Fitting a minibinder to a plasmid killer protein

A tyrosine sits on a loop just ahead of a pair of prolines, beside a helix rich in polar side chains. This is the site on our target, a plasmid maintenance system killer protein from Lactobacillaceae.

Target sequence: MEIVYLNKKIEQQCTKLTIAKKDFPEKVARKLHSVINLLETVENLGDIIRYPPLHFHSLRGTLKEYYAMDIDGRHSSYRLIVKFDEQSQSDIVSEAAAIHVISLKEVSNHYE

Starting binder, a 94-residue minibinder: SVEEEVEKKYEKTMKKLKEVEKKVKSMSEEELEDAVEDIMDDFEEFVLDRYPGKFVKFSKKKLRKLLRMAWRIFAIAQGEDYSYYEEEEEEEEQ

A model of the two together, with the target as the first chain:
């Protein structure tokens, strides 16, 4: 997929392993970069949904219209918070094969 | 070369995924997710150690093939049609 970084902080964390290691535990930083490699390798959102270890799901509240996926599976609470362009959020699963661009907001440890 | 090392690692990783495929129906959903994730992570950690901060086209091609096998495994576990994923084995011809 094409990756769009919504701010410089998330861009540096996802593109520079040394910065990720400063901001996160080393295992999480390395897993974040593994997830980024996977996102670059897949074609569309349908490919992400078909890979259960990522646990792709919608968020609520102040993160309405955002989605999360696991960075280190069930071993940590770190999540990659993402959104998709001005598409209808109610139909994202039905249109997953047509979604080729993913926008990255942040890595969060507050998600439970 | 690094490409030869990645190719050998890919072949070992694919063999491990094929072993998981044989046991899919005897595994719980949690066991299957953990097994596939561990195998995929082992490959990605190998590549990351060779190319810190970079992921080359050759390694992306191999990761795509491994992902197709992983998708096949999960489709089998869910009782879904996995025939779509069987046709990619032919890409091994040079």
């Amino acid at each position: 997929m094409e990756i769009v970084y919504l701010n410089k902080k998330i861009e540096q964390q996802c593109t520079k392993l040394t910065i990720a290691k400063k901001d996160f535990p080393e295992k999480v930083a390395r897993k974040l970069h593994s997830v980024i490699n996977l996102l670059e390798t897949v074609e569309n959102l349908g490919d992400i949904i078909r890979y259960p270890p990522l646990h792709f799901h919608s968020l609520r509240g102040t993160l309405k219209e955002y989605y999360a996926m696991d960075i280190d599976g069930r071993h940590s609470s770190y999540r990659l918070i993402v959104k998709f362009d001005e598409q209808s959020q109610s139909d994202i699963v039905s249109e997953a094969a047509a979604i080729h661009v993913i926008s990255l907001k942040e890595v969060s440890n507050h998600y439970e | 070369s690094v490409e030869e090392e990645v190719e050998k690692k890919y072949e070992k990783t694919m063999k491990k995924l094929k072993e998981v495929e044989k046991k899919v129906k005897s595994m719980s959903e949690e066991e299957l997710e953990d097994a596939v994730e561990d195998i995929m992570d082992d490959f990605e950690e190998f590549v990351l150690d060779r190319y810190p901060g970079k992921f080359v086209k050759f390694s992306k091609k191999k990761l795509r093939k491994l992902l197709r096998m992983a998708w096949r495994i999960f489709a089998i576990a869910q009782g879904e049609d996995y025939s779509y994923y069987e046709e990619e084995e032919e890409e091994e011809e040079q």

The binder meets the site mainly with its second and third helices. The structures are predicted, and every verdict on binding is computed from them rather than measured. Each design makes its replacements in the best design so far. Replaced residues always belong to the binder, and the residues they touch to the target.

The first design is E45L/K54R/W71Y. Glu45 forms a salt bridge with Arg30, Lys54 has no steady contact, and Trp71 lies against Asp47 and Arg50, hydrogen bonding to the Asp47 backbone. True or false: the binder is now predicted to bind less well?

Result: True, far less well. No reliable pose emerges, so contacts cannot tell us which replacement is responsible.

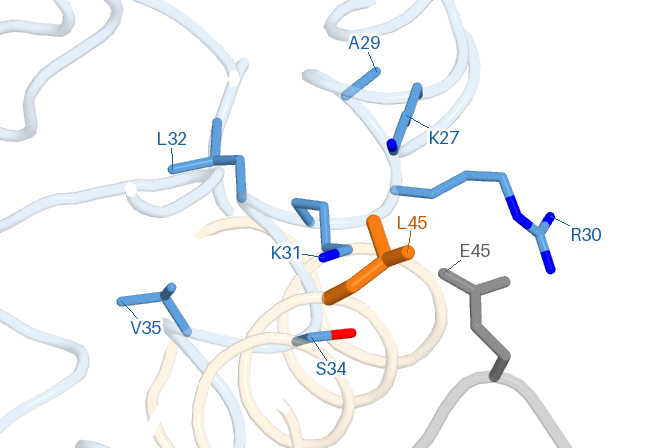
E45L near the target's Arg30 and Lys31, with the old side chain gray, the new one orange and target residues blue. Dashes in these pictures mark polar contacts in a single prediction; only those that persist from model to model count as bonds in the text.

Next comes E33V/F74I. Glu33 touches Pro52, hydrogen bonds to His55 and pairs with Arg74, while Phe74 rests on Tyr51, Pro52 and Pro53. Is this likely to hurt the interaction?

Result: Yes, it likely hurts a great deal, and the binder cannot be placed with confidence. Aromatic rings stack well on prolines, which a branched isoleucine may fail to imitate.

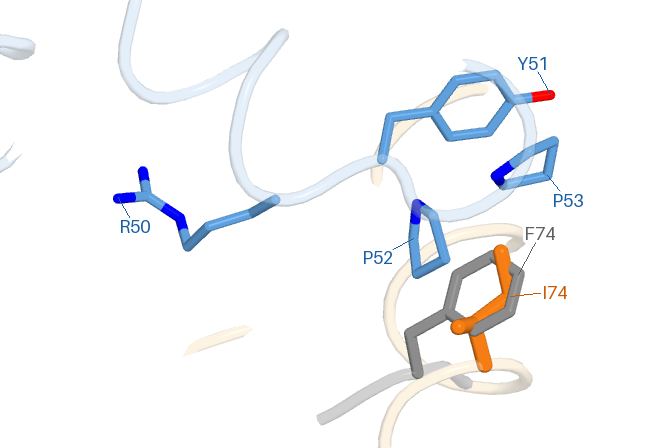
F74I beside the target's Tyr51, Pro52 and Pro53.

In E44L/L63W/W71R, the old Glu44 touches Ser34, Leu63 touches Thr41, and Trp71 covers Asp47 and Arg50. Does this compromise predicted binding?

Result: Yes, severely. Leu44 keeps Ser34 and Trp63 adds Leu38, but neighboring contacts disappear. Arg71 pairs with Asp47 while losing the backbone hydrogen bond and bringing positive charge close to the target's Arg50, a plausible source of repulsion.

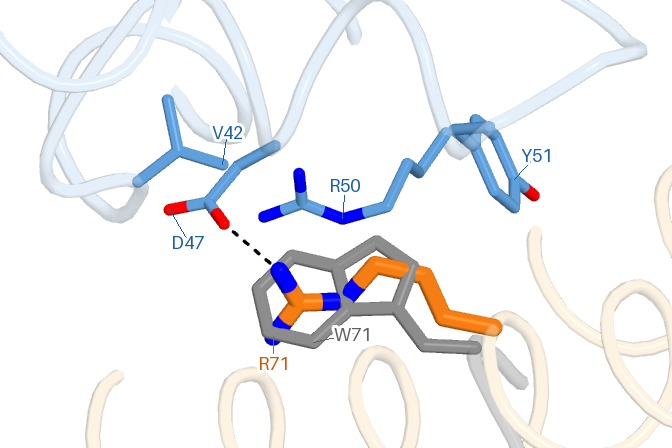
W71R beside the target's Asp47 and Arg50.

Consider E30F/E33R/F74M. Both glutamates pair with the target's Arg74, and the binder's Phe74 covers Tyr51 and the prolines. Does this reduce predicted affinity?

Result: Yes, it seems to fall sharply, with no dependable pose. Swapping acids for a ring and a positive charge may suit Arg74 poorly, though the loss of Phe74 could also explain it.

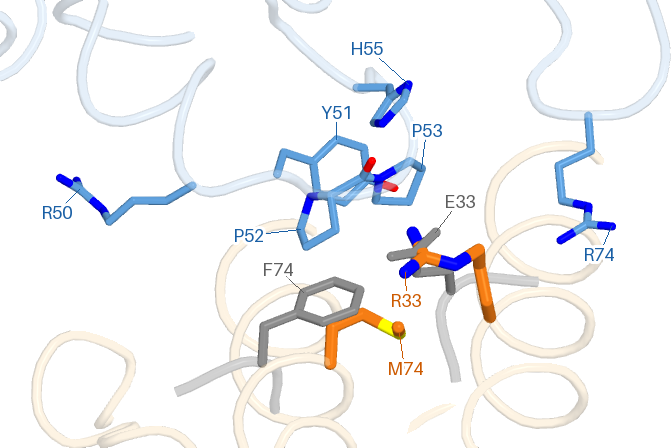
E33R and F74M near the target's Pro52, Pro53, His55 and Arg74.

Now take E45L/K54R, which changes the glutamate paired with Arg30 and a loop lysine with no steady partner. True or false: the modelled binder holds the target less well?

Result: False, it is predicted to bind better, and becomes the best design so far. Leu45 lies against Arg30, whose long hydrocarbon stem can suit a nonpolar neighbor, while Arg54 finds no steady partner. Elsewhere, the binder's Glu37 gains a salt bridge with Lys31 and its Leu48 reaches His33. The first design differed from this one only by W71Y, which therefore accounts for that collapse.

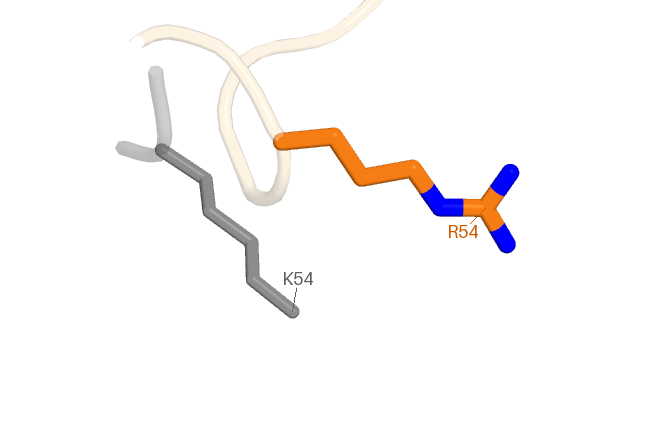
K54R, with no target residue near enough to draw.

On this new base comes L48M/F74N. Leu48 touches Leu17, Arg30 and His33, and Phe74 lies over Tyr51 and both prolines. Would you expect the interaction to suffer?

Result: Yes, the prediction is far worse. Met48 shifts to Arg30 and Ser34. Asn74 hydrogen bonds to the Arg50 backbone and keeps Pro52, but lets go of Tyr51 and Pro53. A small polar group probably cannot replace the ring's broad surface.

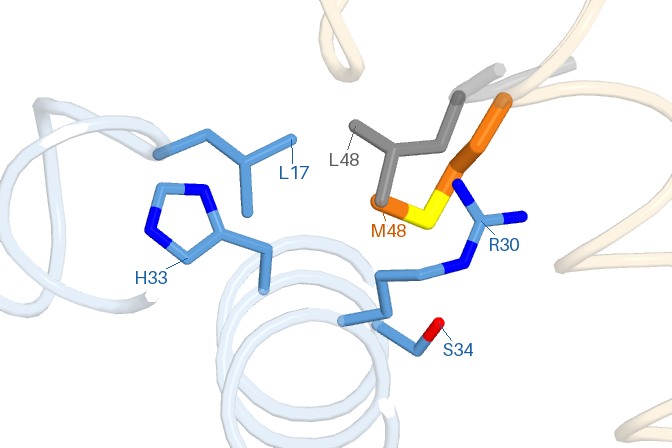
L48M among the target's Leu17, Arg30, His33 and Ser34.

D41G/W71Y alters the aspartate paired with Lys31 and the tryptophan over Asp47 and Arg50. Is computed binding compromised?

Result: Yes, heavily, and no trustworthy pose is found. Tyrosine is aromatic but lacks tryptophan's breadth and ring NH, which may be needed here. Gly41 could add to the damage by loosening its helix.

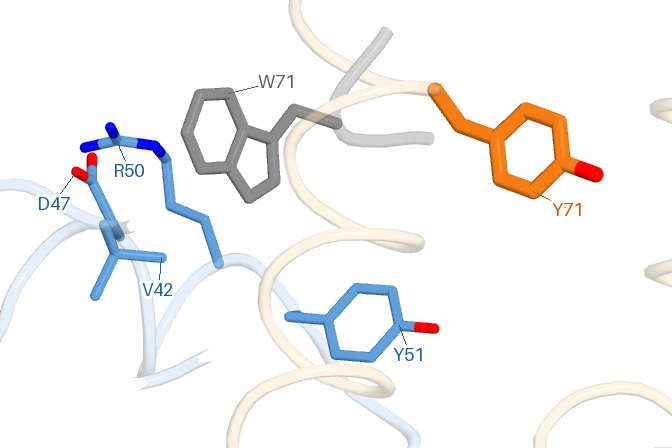
W71Y beside the target's Val42, Asp47 and Arg50.

In E44I/F74N, the outgoing Glu44 now hydrogen bonds to Asn37, and Phe74 sits on Tyr51 and the prolines. Does predicted affinity drop?

Result: Yes, steeply. Ile44 settles against Ser34, and Asn74 touches only Pro52. The shrunken cover over the prolines is again a likely cause.

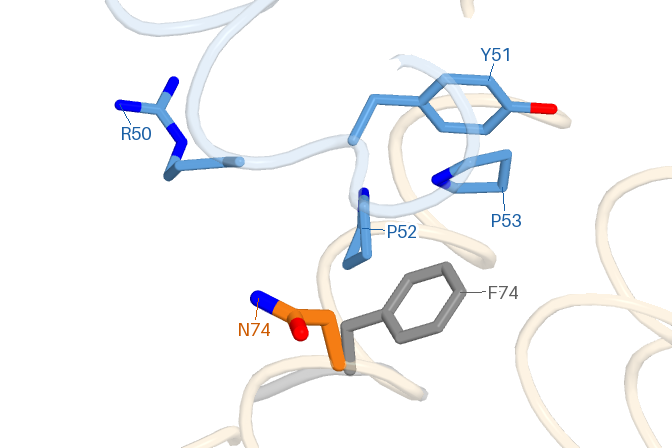
F74N beside the target's Tyr51, Pro52 and Pro53.

Try E33K/M40Q/L63I. Glu33 meets Pro52, His55 and Arg74, Met40 grazes Tyr51, and Leu63 rests on Thr41. True or false: predicted binding weakens?

Result: True, by a wide margin. Gln40 hydrogen bonds to Tyr51 and Ile63 keeps Thr41, but Lys33 has no steady contact, and the binder's Glu30 and Glu37 lose contacts too. Repulsion between the lysine and Arg74 is one possible reason.

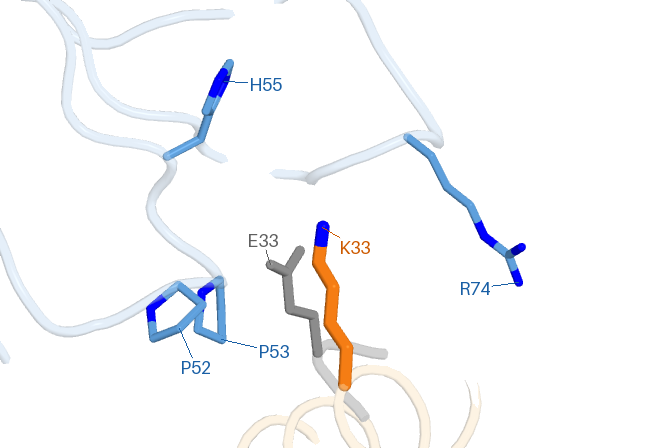
E33K near the target's Pro52, His55 and Arg74.

D41G/F74N changes the partner of Lys31 together with the ring on Tyr51 and the prolines. Is harm to the interaction likely?

Result: Yes, the modelled loss is large. Gly41 scarcely reaches Lys31, and Asn74 again keeps only Pro52. Asparagine has now fared poorly with different companions, which points toward position 74 without isolating it.

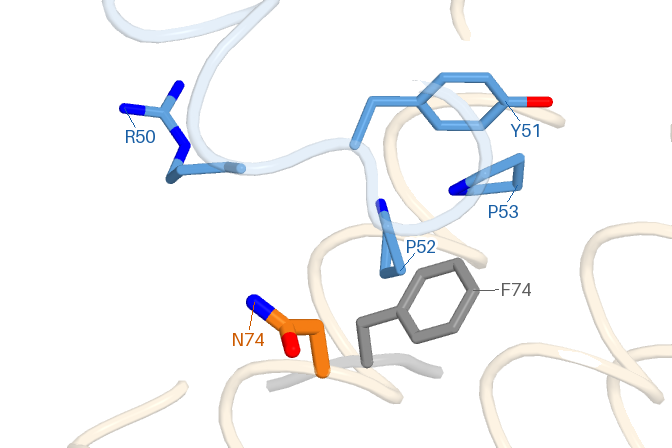
F74N near the target's Arg50, Tyr51, Pro52 and Pro53.

Next is E37G/E44I/L48M. Glu37 pairs with Lys31, touches Pro53 and hydrogen bonds to the Gly73 backbone. Glu44 bonds to Asn37, and Leu48 touches Leu17, Arg30 and His33. Does this compromise predicted binding?

Result: No, it is an improvement, and all three replacements are carried forward. Gly37 only brushes Tyr51 and Pro53, Ile44 lies on Ser34, and Met48 covers His33 and Ser34, while the binder's Asp41 gains a hydrogen bond to Ser34. A closer fit along this target helix may outweigh the lost polar contacts, though no single replacement can be credited. E44I and L48M each fared badly alongside F74N, which deepens suspicion of that asparagine.

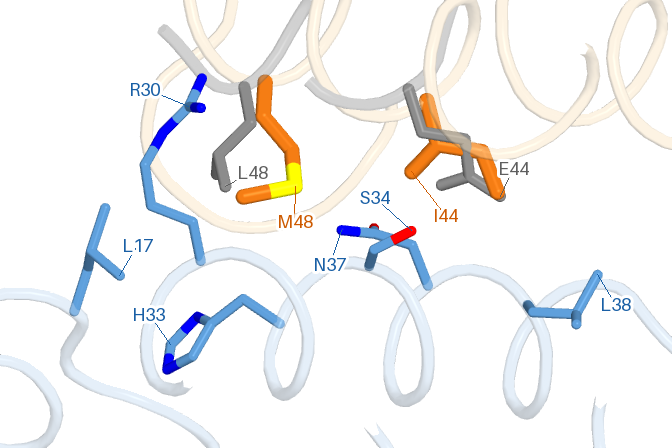
L48M and E44I near the target's Arg30, His33, Ser34 and Asn37.

From here, E3K/E33A changes Glu3, which has no steady contact, and Glu33, which touches Pro52 and pairs with Arg74. Is affinity expected to fall?

Result: No, it seems steady, and the best design so far is retained. Lys3 makes no lasting contact, and Ala33 still touches Pro52. The salt bridge looks dispensable, perhaps because the binder's Glu30 and Asp34 also pair with Arg74.

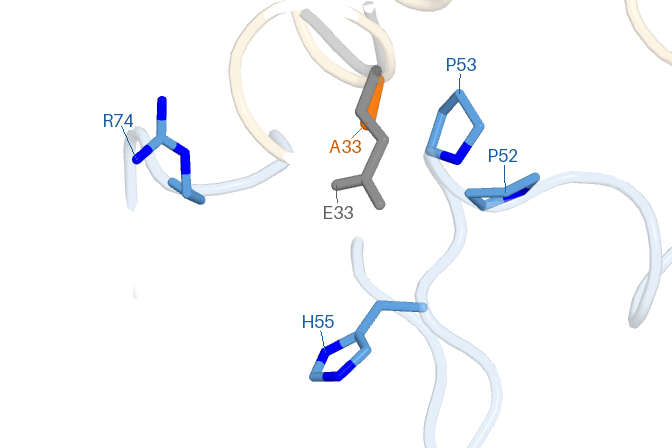
E33A near the target's Pro52 and Arg74.

In K12E/D41I, the old Lys12 has no steady partner, while Asp41 pairs with Lys31 and hydrogen bonds to Ser34. True or false: the binder is predicted to bind less well?

Result: False, it does about as well, though the change is not kept. Glu12 finds no partner either. Ile41 gives up the polar bonds but still leans on Lys31, suggesting that packing against the lysine can be enough.

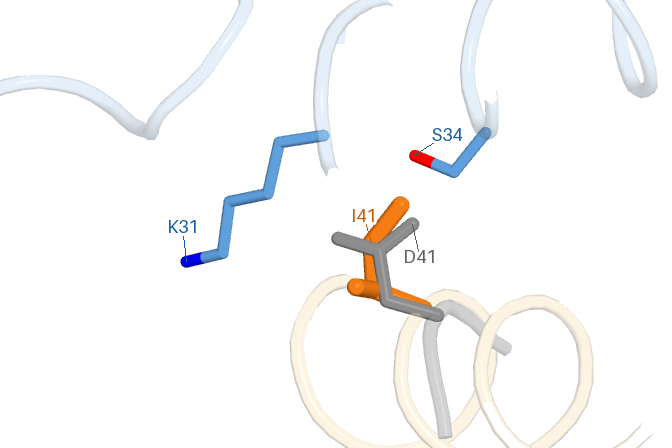
D41I beside the target's Lys31 and Ser34.

Then comes M48F/D49F/R54K. Met48 covers His33 and Ser34, Asp49 pairs with Arg30, and Arg54 lightly touches Asn37 and Glu40. Might this hurt the interaction?

Result: Yes, the prediction is worse. Phe48 keeps His33 but loses Ser34, Phe49 lies on Leu17 and Arg30, and Lys54 has no steady contact. With Leu45 already in place, Arg30 may miss its remaining acidic partner, or the rigid rings may fit less well.

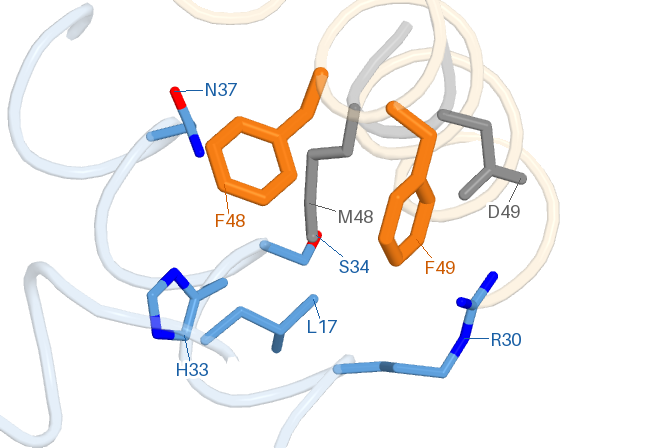
M48F and D49F near the target's Leu17, Arg30, His33 and Ser34.

Consider E30Q/K60L/L67E. Glu30 pairs with Arg74, Lys60 grazes Glu40 and Thr41, and Leu67 nestles against Leu38 and Tyr51. Does this compromise modelled binding?

Result: Yes, greatly. Gln30 loses its salt bridge, and Leu60 rests on Thr41. Glu67 keeps Leu38 and hydrogen bonds to Thr41 but leaves Tyr51. Placing a charge in this nonpolar patch is probably costly, and the weaker hold on Arg74 may contribute.

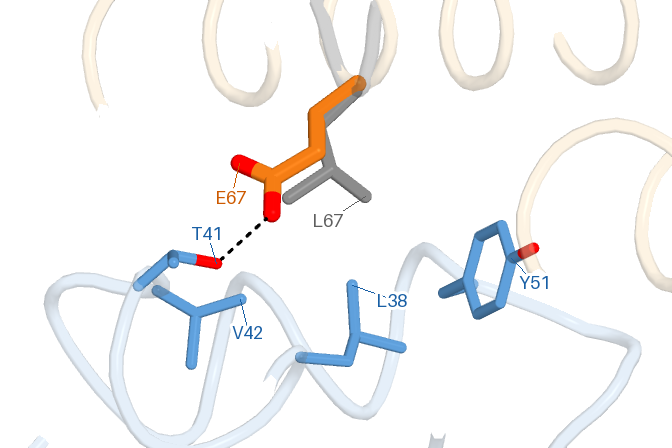
L67E among the target's Leu38, Thr41, Val42 and Tyr51.

With D41E/Y85F, we change the aspartate bound to Lys31 and Ser34, and a fourth-helix tyrosine that hydrogen bonds to Arg50. Does predicted affinity decrease?

Result: No, it seems to hold, and the best design so far stays. Glu41 preserves the salt bridge without the Ser34 bond, and Phe85 packs against Arg50. Neither lost hydrogen bond appears essential.

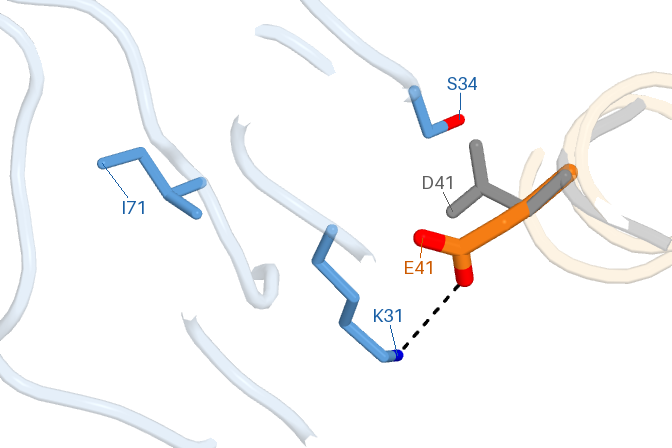
D41E beside the target's Lys31 and Ser34.

In L63S/A70W, the original Leu63 sits on Thr41 and the small Ala70 sits on Tyr51. True or false: computed binding gets weaker?

Result: True, much weaker. Ser63 hardly reaches Thr41. Trp70 touches Arg50 and Tyr51, but the binder's Leu67 loses Tyr51 and its Trp71 loses the backbone hydrogen bond to Asp47. The large ring probably crowds its neighbors out of place, while serine offers little packing.

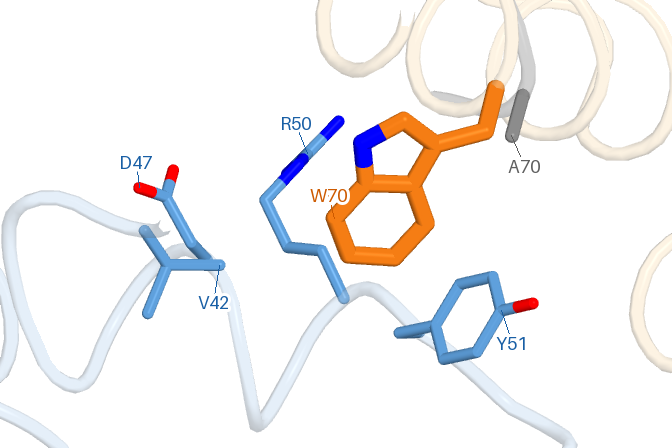
A70W beside the target's Asp47, Arg50 and Tyr51.

The best design overall carries E37G/E44I/E45L/L48M/K54R. It is predicted to bind better than the starting binder, with a confidently modelled interface.

Final sequence: SVEEEVEKKYEKTMKKLKEVEKKVKSMSEEELEDAVGDIMDDFILFVMDRYPGRFVKFSKKKLRKLLRMAWRIFAIAQGEDYSYYEEEEEEEEQ

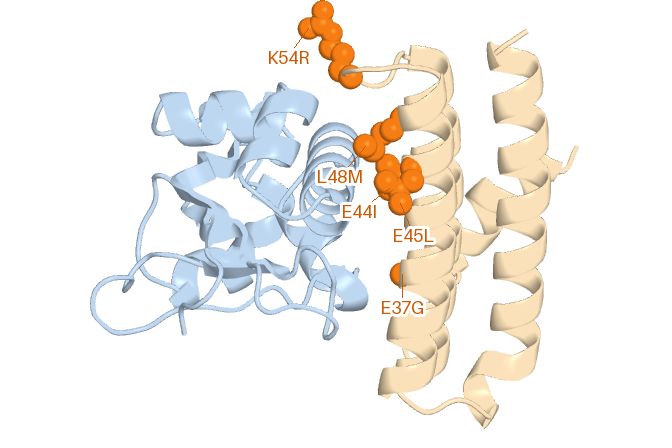
The whole final complex, with the target pale blue, the binder pale orange and the changed side chains as orange spheres.

What does this target want? The predictions favor a largely nonpolar third helix around the target's Tyr51. The firmest case is the binder's Trp71, over Asp47 and Arg50, where even tyrosine falls short. Every design lacking Phe74, the ring on the prolines, also fares far worse, although always with other replacements present. Leucines at 63 and 67 and a small residue at 70 appear to complete this face.

On the binder's second helix, the predictions favor flexible or branched nonpolar side chains, Ile44, Leu45 and Met48, along the target's Arg30, His33 and Ser34, in the company of Gly37 and the loop's Arg54. Acids at 30, 34 and 49 are worth keeping opposite the target's arginines, while position 33 accepts alanine and position 41 accepts isoleucine or glutamate. Judging from replacements made in combination, avoid positive charge facing the target's Arg50 or Arg74, an acid at 67, bulk at 70, and paired rings at 48 and 49.